# Substitutions in a minibinder against a Novosphingobium gamma-glutamylcyclotransferase

The starting design was a 73-residue minibinder whose three helices and C-terminal loop lay against gamma-glutamylcyclotransferase from an unclassified Novosphingobium. All structures and binding changes were computed from predicted interfaces, not measured.

Target sequence: MRFFFYGTLQHGNTNPVARAVHARLAQLGEATMRGRLYAVREASGWYPVLVPGQGTVHGALYETRPDFTQADLAMLDGWEDFDPRRPGRSLYVRRLLPVDAQPGRDEAAHAYVYNRTLPRSARRIASGNFNCWLTHTGLPAFGSRRVVPAERNGIPLPFRHTRSNGARFNDTNSSDQPG

Starting design: SEEDFEISEELRELFREFFDRVRETMEKGEEDSEEALEELYEMRKRLYEEAPDGKVFRRLMRRLRRELGLPGF

Binder helix 1 rested on target P16 and V17 and reached the loop around target P156. Helix 2 ran past target R19, R24, D72 and M75, while helix 3 covered the region around target W79. The binder's tail ended in F73, which sat among mostly hydrophobic target side chains. Each round began from the best design so far, called the parent sequence.

Round 1. L64Y replaced a helix 3 leucine that rested against target W79. With this substitution, the target was predicted to find the binder a far looser partner, and the parent sequence was kept. The variant could not be placed reliably, so its contacts were unknown. A larger, rigid ring with a hydroxyl may not have fitted the space that held the leucine.

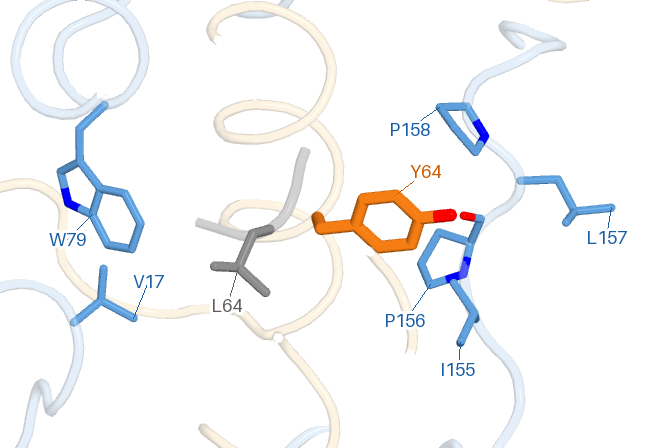
L64Y, with the variant laid onto the earlier pose, showing the old side chain in gray, the new one in orange, and target residues including V17, W79 and P156 in blue. Dashes in these pictures mark polar contacts in a single prediction; some don't hold up in repeat predictions, and the text doesn't count them.

Round 2. E6L changed a glutamate in the N-terminal loop that had no lasting contact with the target. Benchmarked against the parent sequence, the variant ranked about equally for predicted binding and was not retained. The pose shifted, but L6 also found no stable partner, which probably explained why removing the charge mattered little.

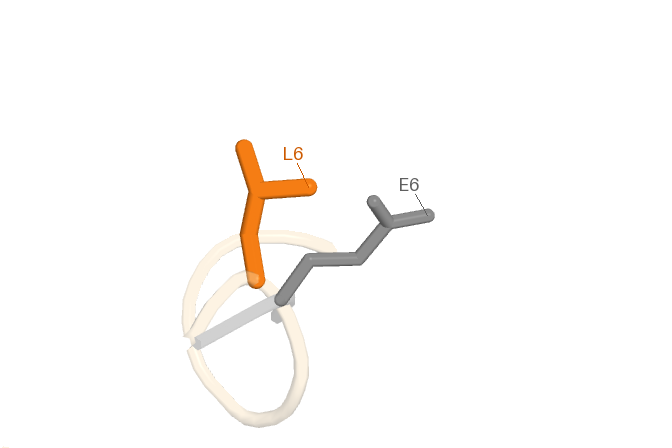
E6L, with the old binder laid onto the new pose and no target residue near enough to draw.

Round 3. E38Y replaced a helix 2 glutamate that formed a salt bridge with target R24. In the model's view, this was a large loss for binding, and it was discarded. The binder moved, and Y38 only grazed that arginine. The neutral ring apparently supplied too little packing to make up for the lost charge pair.

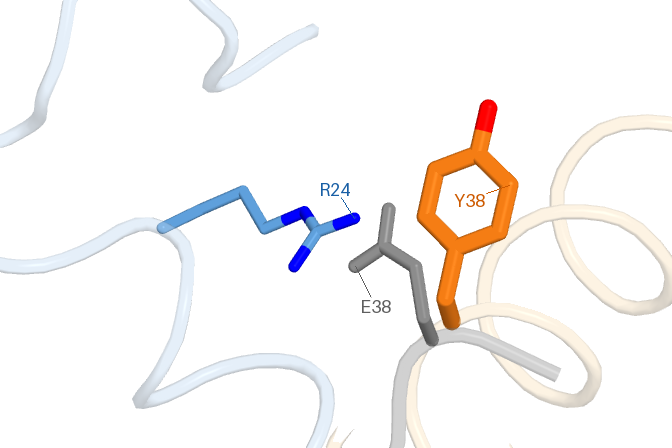
E38Y beside target R24.

Round 4. I7V shortened an N-terminal loop isoleucine that brushed target F159. For I7V, computed binding to the target was about steady, and the parent sequence stood. V7 made no persistent contact, suggesting that the original marginal one had contributed little.

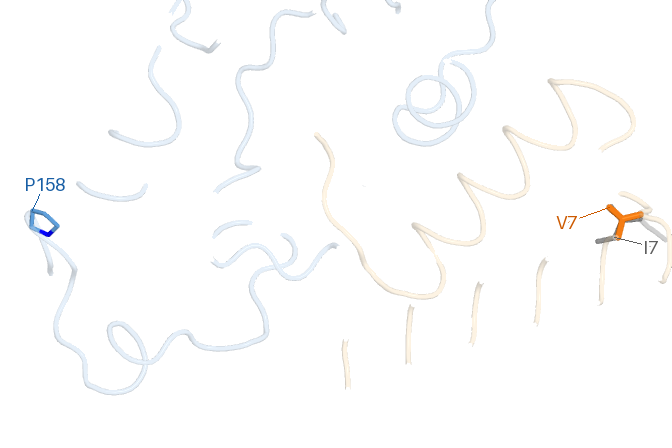
I7V with target P158.

Round 5. E3K/D20E reversed a charge in the N-terminal loop, where E3 lightly touched target D171, and lengthened a helix 1 aspartate that had no regular target partner. Predicted binding deteriorated after these substitutions, and neither was kept. Neither K3 nor E20 engaged the target consistently. The contacts did not explain the decline, and the two effects could not be separated.

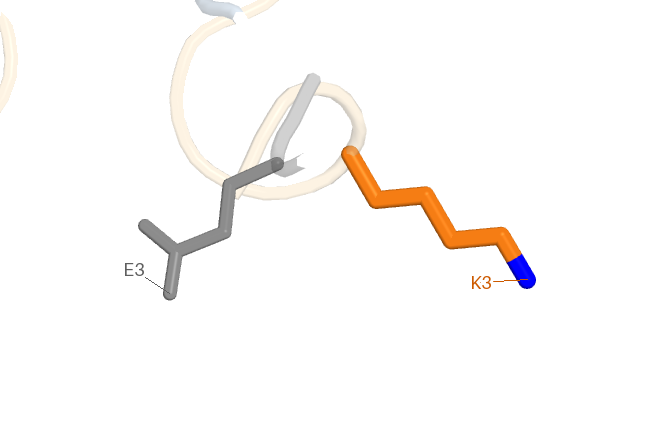
E3K, with the old binder laid onto the new pose and no target residue within drawing distance.

Round 6. F5L/F19W changed two binder phenylalanines: F5, in the N-terminal loop without a stable target contact, and F19, which lay against target P156 from helix 1. The pair was predicted to make a far looser binder than the parent sequence and was dropped. No dependable pose emerged. The bulkier tryptophan may have crowded the target loop, but neither substitution was tested alone.

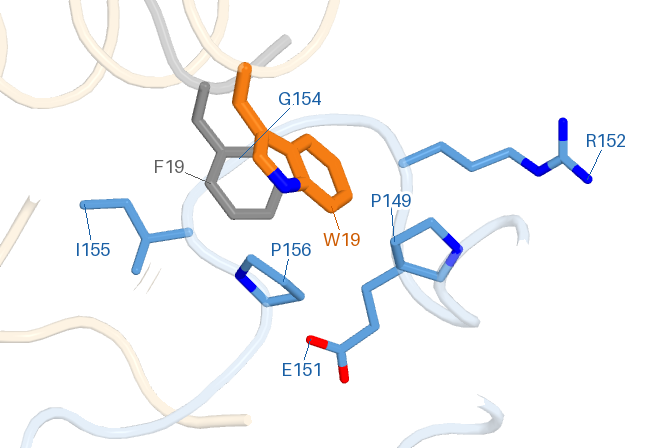
F19W with target residues including E151, R152, I155 and P156.

Round 7. R44Y replaced a helix 2 arginine that paired with the charge of target D72 and leaned on target M75. With R44Y built in, the target was expected to find the binder a tighter partner, and the variant became the parent sequence. In a shifted pose, Y44 packed against target V21, D72 and M75 and hydrogen-bonded to the aspartate, while binder F73 lost contact with target M75. An aromatic ring probably suited this largely nonpolar patch better than a flexible, charged chain.

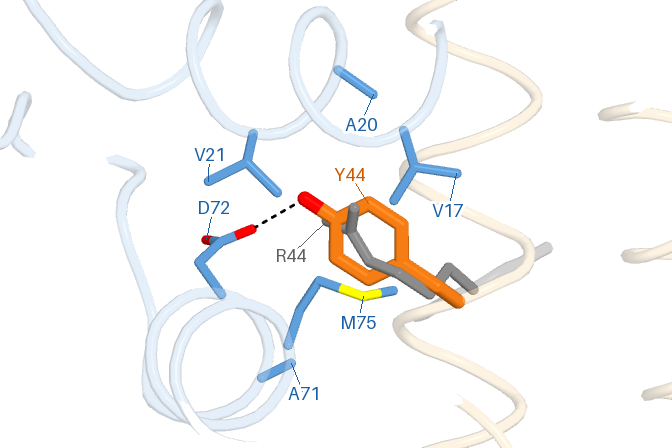
R44Y among target residues including V21, D72 and M75.

Round 8. F73V shrank the binder's terminal residue, which contacted target F5, A18, V21, L76 and W79 and made a backbone hydrogen bond to target E80. Against the parent sequence, the variant ranked far lower for predicted binding and was rejected. V73 kept the bond but lay against target Y6, P48, E80 and Y92. As the pose changed, binder Y41 gained contacts while Y44, F57 and M61 lost some. Valine was probably too small to fill the hydrophobic pocket that had held the phenyl ring.

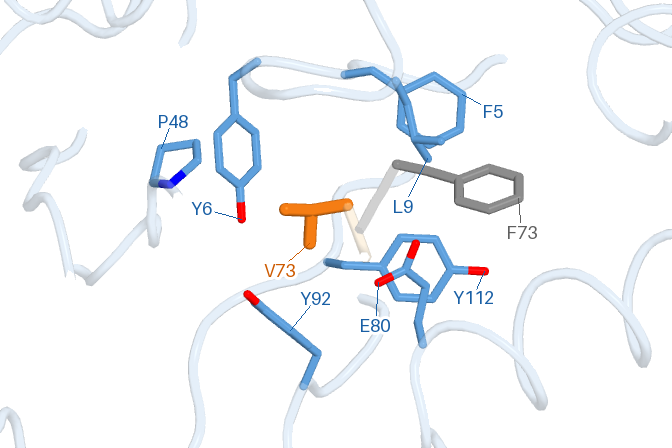
F73V with target residues including Y6, P48, E80 and Y92.

Round 9. Y41W enlarged a helix 2 tyrosine that, in the parent sequence, rested on target R24. The model judged it a gain for binding, and it was carried forward with R44Y. W41 spanned target A20, V21, R24, D72 and M75, its broad indole plausibly bridging the two target helices better than tyrosine had. The pose also adjusted, bringing binder F18 and Y44 onto target V17 and taking binder L37 off target P16. Y44 left target V21 and moved its hydrogen bond from target D72 to the backbone of target M75.

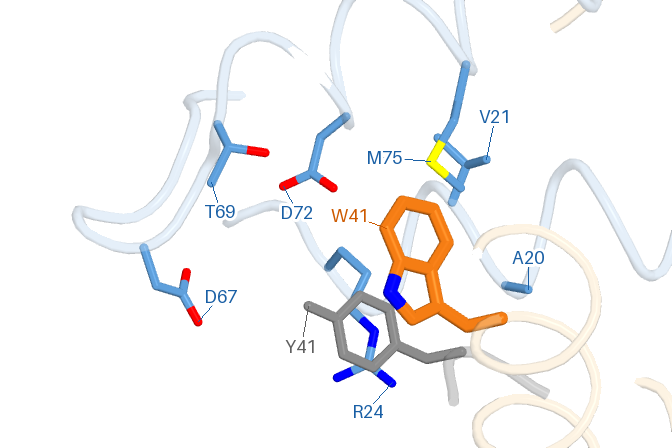
Y41W among target residues including A20, V21, R24, D72 and M75.

Round 10. F73V was applied to the new parent sequence, in which F73 touched target F5, V17, A18, V21, L76, W79 and E80. For this variant, modelled binding was far lower, so phenylalanine stayed. In the altered pose, V73 sat against target Y6 and Y92, with backbone hydrogen bonds to target T8 and E80, and binder L37 regained target P16. These contacts apparently could not compensate for leaving the pocket.

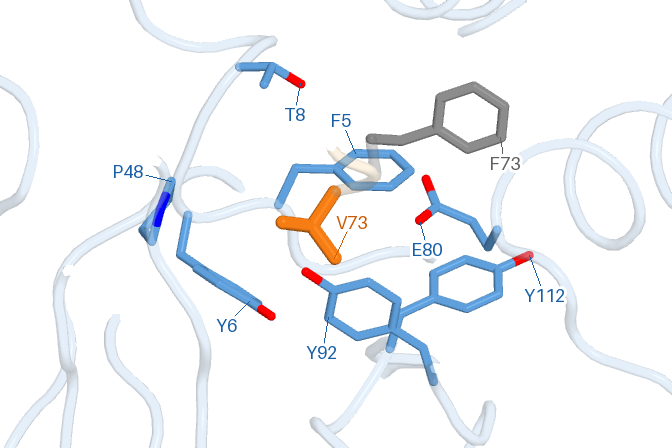
F73V with target residues including Y6, T8, E80 and Y92.

Round 11. L70S put a small polar residue in place of a tail leucine that lay against target N15 and W79. Computed binding deteriorated after the substitution, and it was not adopted. S70 hydrogen-bonded to target N15 but no longer reached target W79. The binder shifted, and among other changes its P71 lost hold of target N15. The new hydrogen bond was probably worth less than the leucine's nonpolar cover.

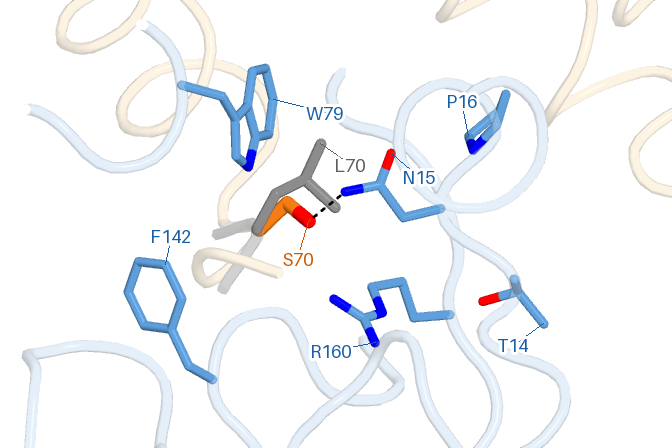
L70S with target residues including N15, W79 and F142.

Round 12. Y44F/P71I altered both helix 2 and the tail. Y44 had touched target V17, M75 and W79 and hydrogen-bonded to the methionine's backbone, while P71 had touched target N15, Y47 and F142, with backbone hydrogen bonds to target N15 and W79. The pair was predicted to make a tighter binder, and both substitutions entered the parent sequence. In the new pose, F44 lacked the hydrogen bond but added target V21 to its packing, and binder F73 left target V17. I71 met target G7, Y47 and F142 and kept a backbone bond to target N15. A better nonpolar fit at either site could have accounted for the gain, so neither could be credited alone.

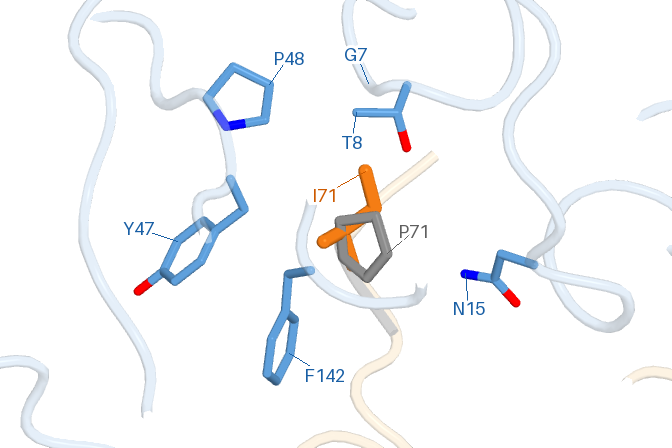
P71I with target residues including G7, N15, Y47 and F142.

Round 13. E31I/F73W replaced a loop glutamate resting on target T14 and P16, along with the terminal phenylalanine held by target F5, A18, V21, L76, W79 and E80. With both introduced, the target was predicted to find the binder a looser partner, and the pair was set aside. I31 added contacts with target N15 and R19. W73 added target V17 and Y112 and a hydrogen bond to the backbone of target L76. However, the pose moved and binder W41 lost target A20. The indole may have been too large to sit comfortably, although E31I could equally have been responsible.

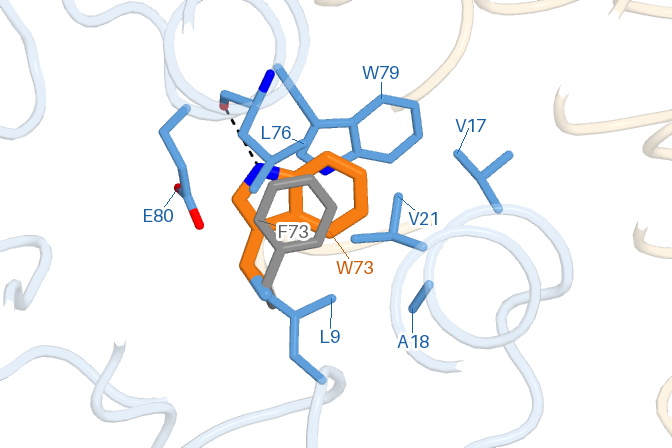
F73W among target residues including V17, V21, L76 and W79.

Round 14. R65K exchanged a helix 3 arginine that lay on target W79, hydrogen-bonded to its backbone and formed a salt bridge with target E80. Compared with the parent sequence, the variant ranked about the same for computed binding, and arginine was retained. K65 kept both interactions with target W79 and lost the salt bridge, but bonded to the backbone of target G179. These changes, together with contacts traded elsewhere as the pose shifted, may have roughly cancelled.

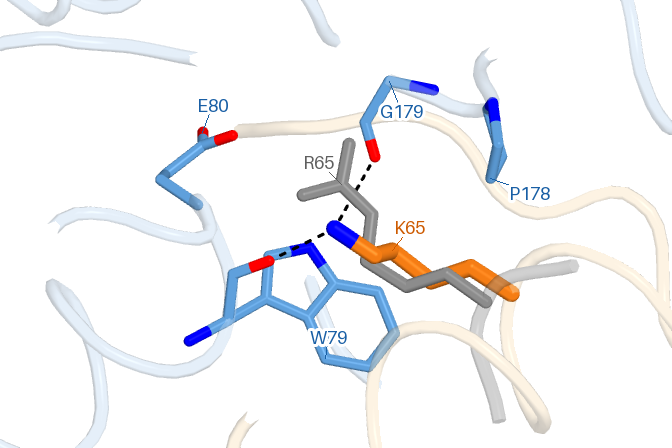
R65K with target W79, E80, P178 and G179.

Round 15. L37I replaced a helix 2 leucine that sat against target R19 and A20. By the model's estimate, it was a loss for binding and was not kept. I37 preserved both contacts and added target P16, and binder E31 and F73 also gained interactions, so the contacts did not account for the result. Isoleucine's branching near the backbone, which helices generally accommodate less well, was one possible cause.

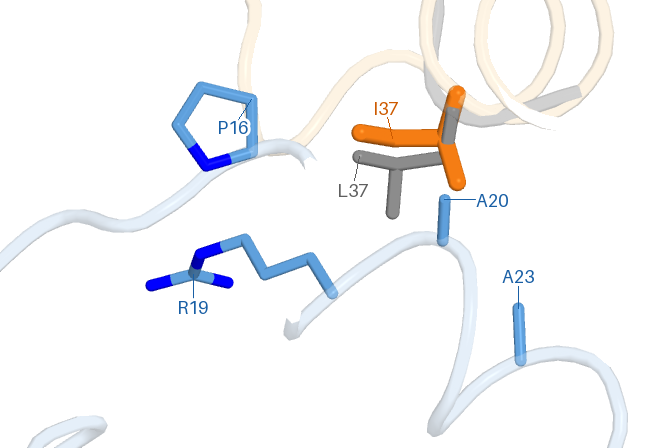
L37I with target P16, R19, A20 and A23.

The best design was the round 12 variant, which carried Y41W/R44F/P71I relative to the start. It ranked far above the starting design for predicted binding, and its interface was modelled with confidence.

Final design: SEEDFEISEELRELFREFFDRVRETMEKGEEDSEEALEELWEMFKRLYEEAPDGKVFRRLMRRLRRELGLIGF

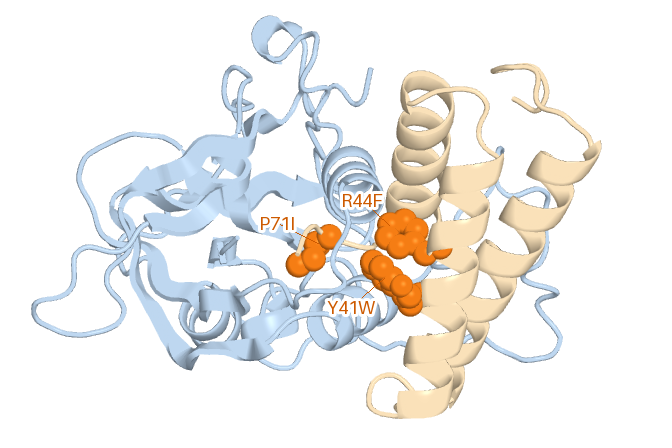
The whole final complex, with the target in pale blue, the binder in pale orange and the side chains that differ from the start as orange spheres.

Overall, the predictions favored aromatic side chains against the two target helices bearing V17, A20 and V21, and M75, L76 and W79. Tryptophan was preferred to tyrosine at binder position 41, and a ring to arginine at 44, where phenylalanine did best when accompanied by isoleucine at 71. Phenylalanine suited the pocket at position 73: valine fared far worse in both backgrounds, and tryptophan, tried only with E31I, also lost ground.

Around this core, the predictions favored leucines at binder positions 37, 64 and 70, a glutamate at 38, and either arginine or lysine at 65. They disfavored tyrosine at 38 or 64, isoleucine at 37, serine at 70, and the pairs F5L/F19W and E3K/D20E, whereas the substitutions at 6 and 7 made little difference. Added contacts alone did not ensure better predicted binding, which seemed to depend more on matching side-chain size and shape to the target's nonpolar surface.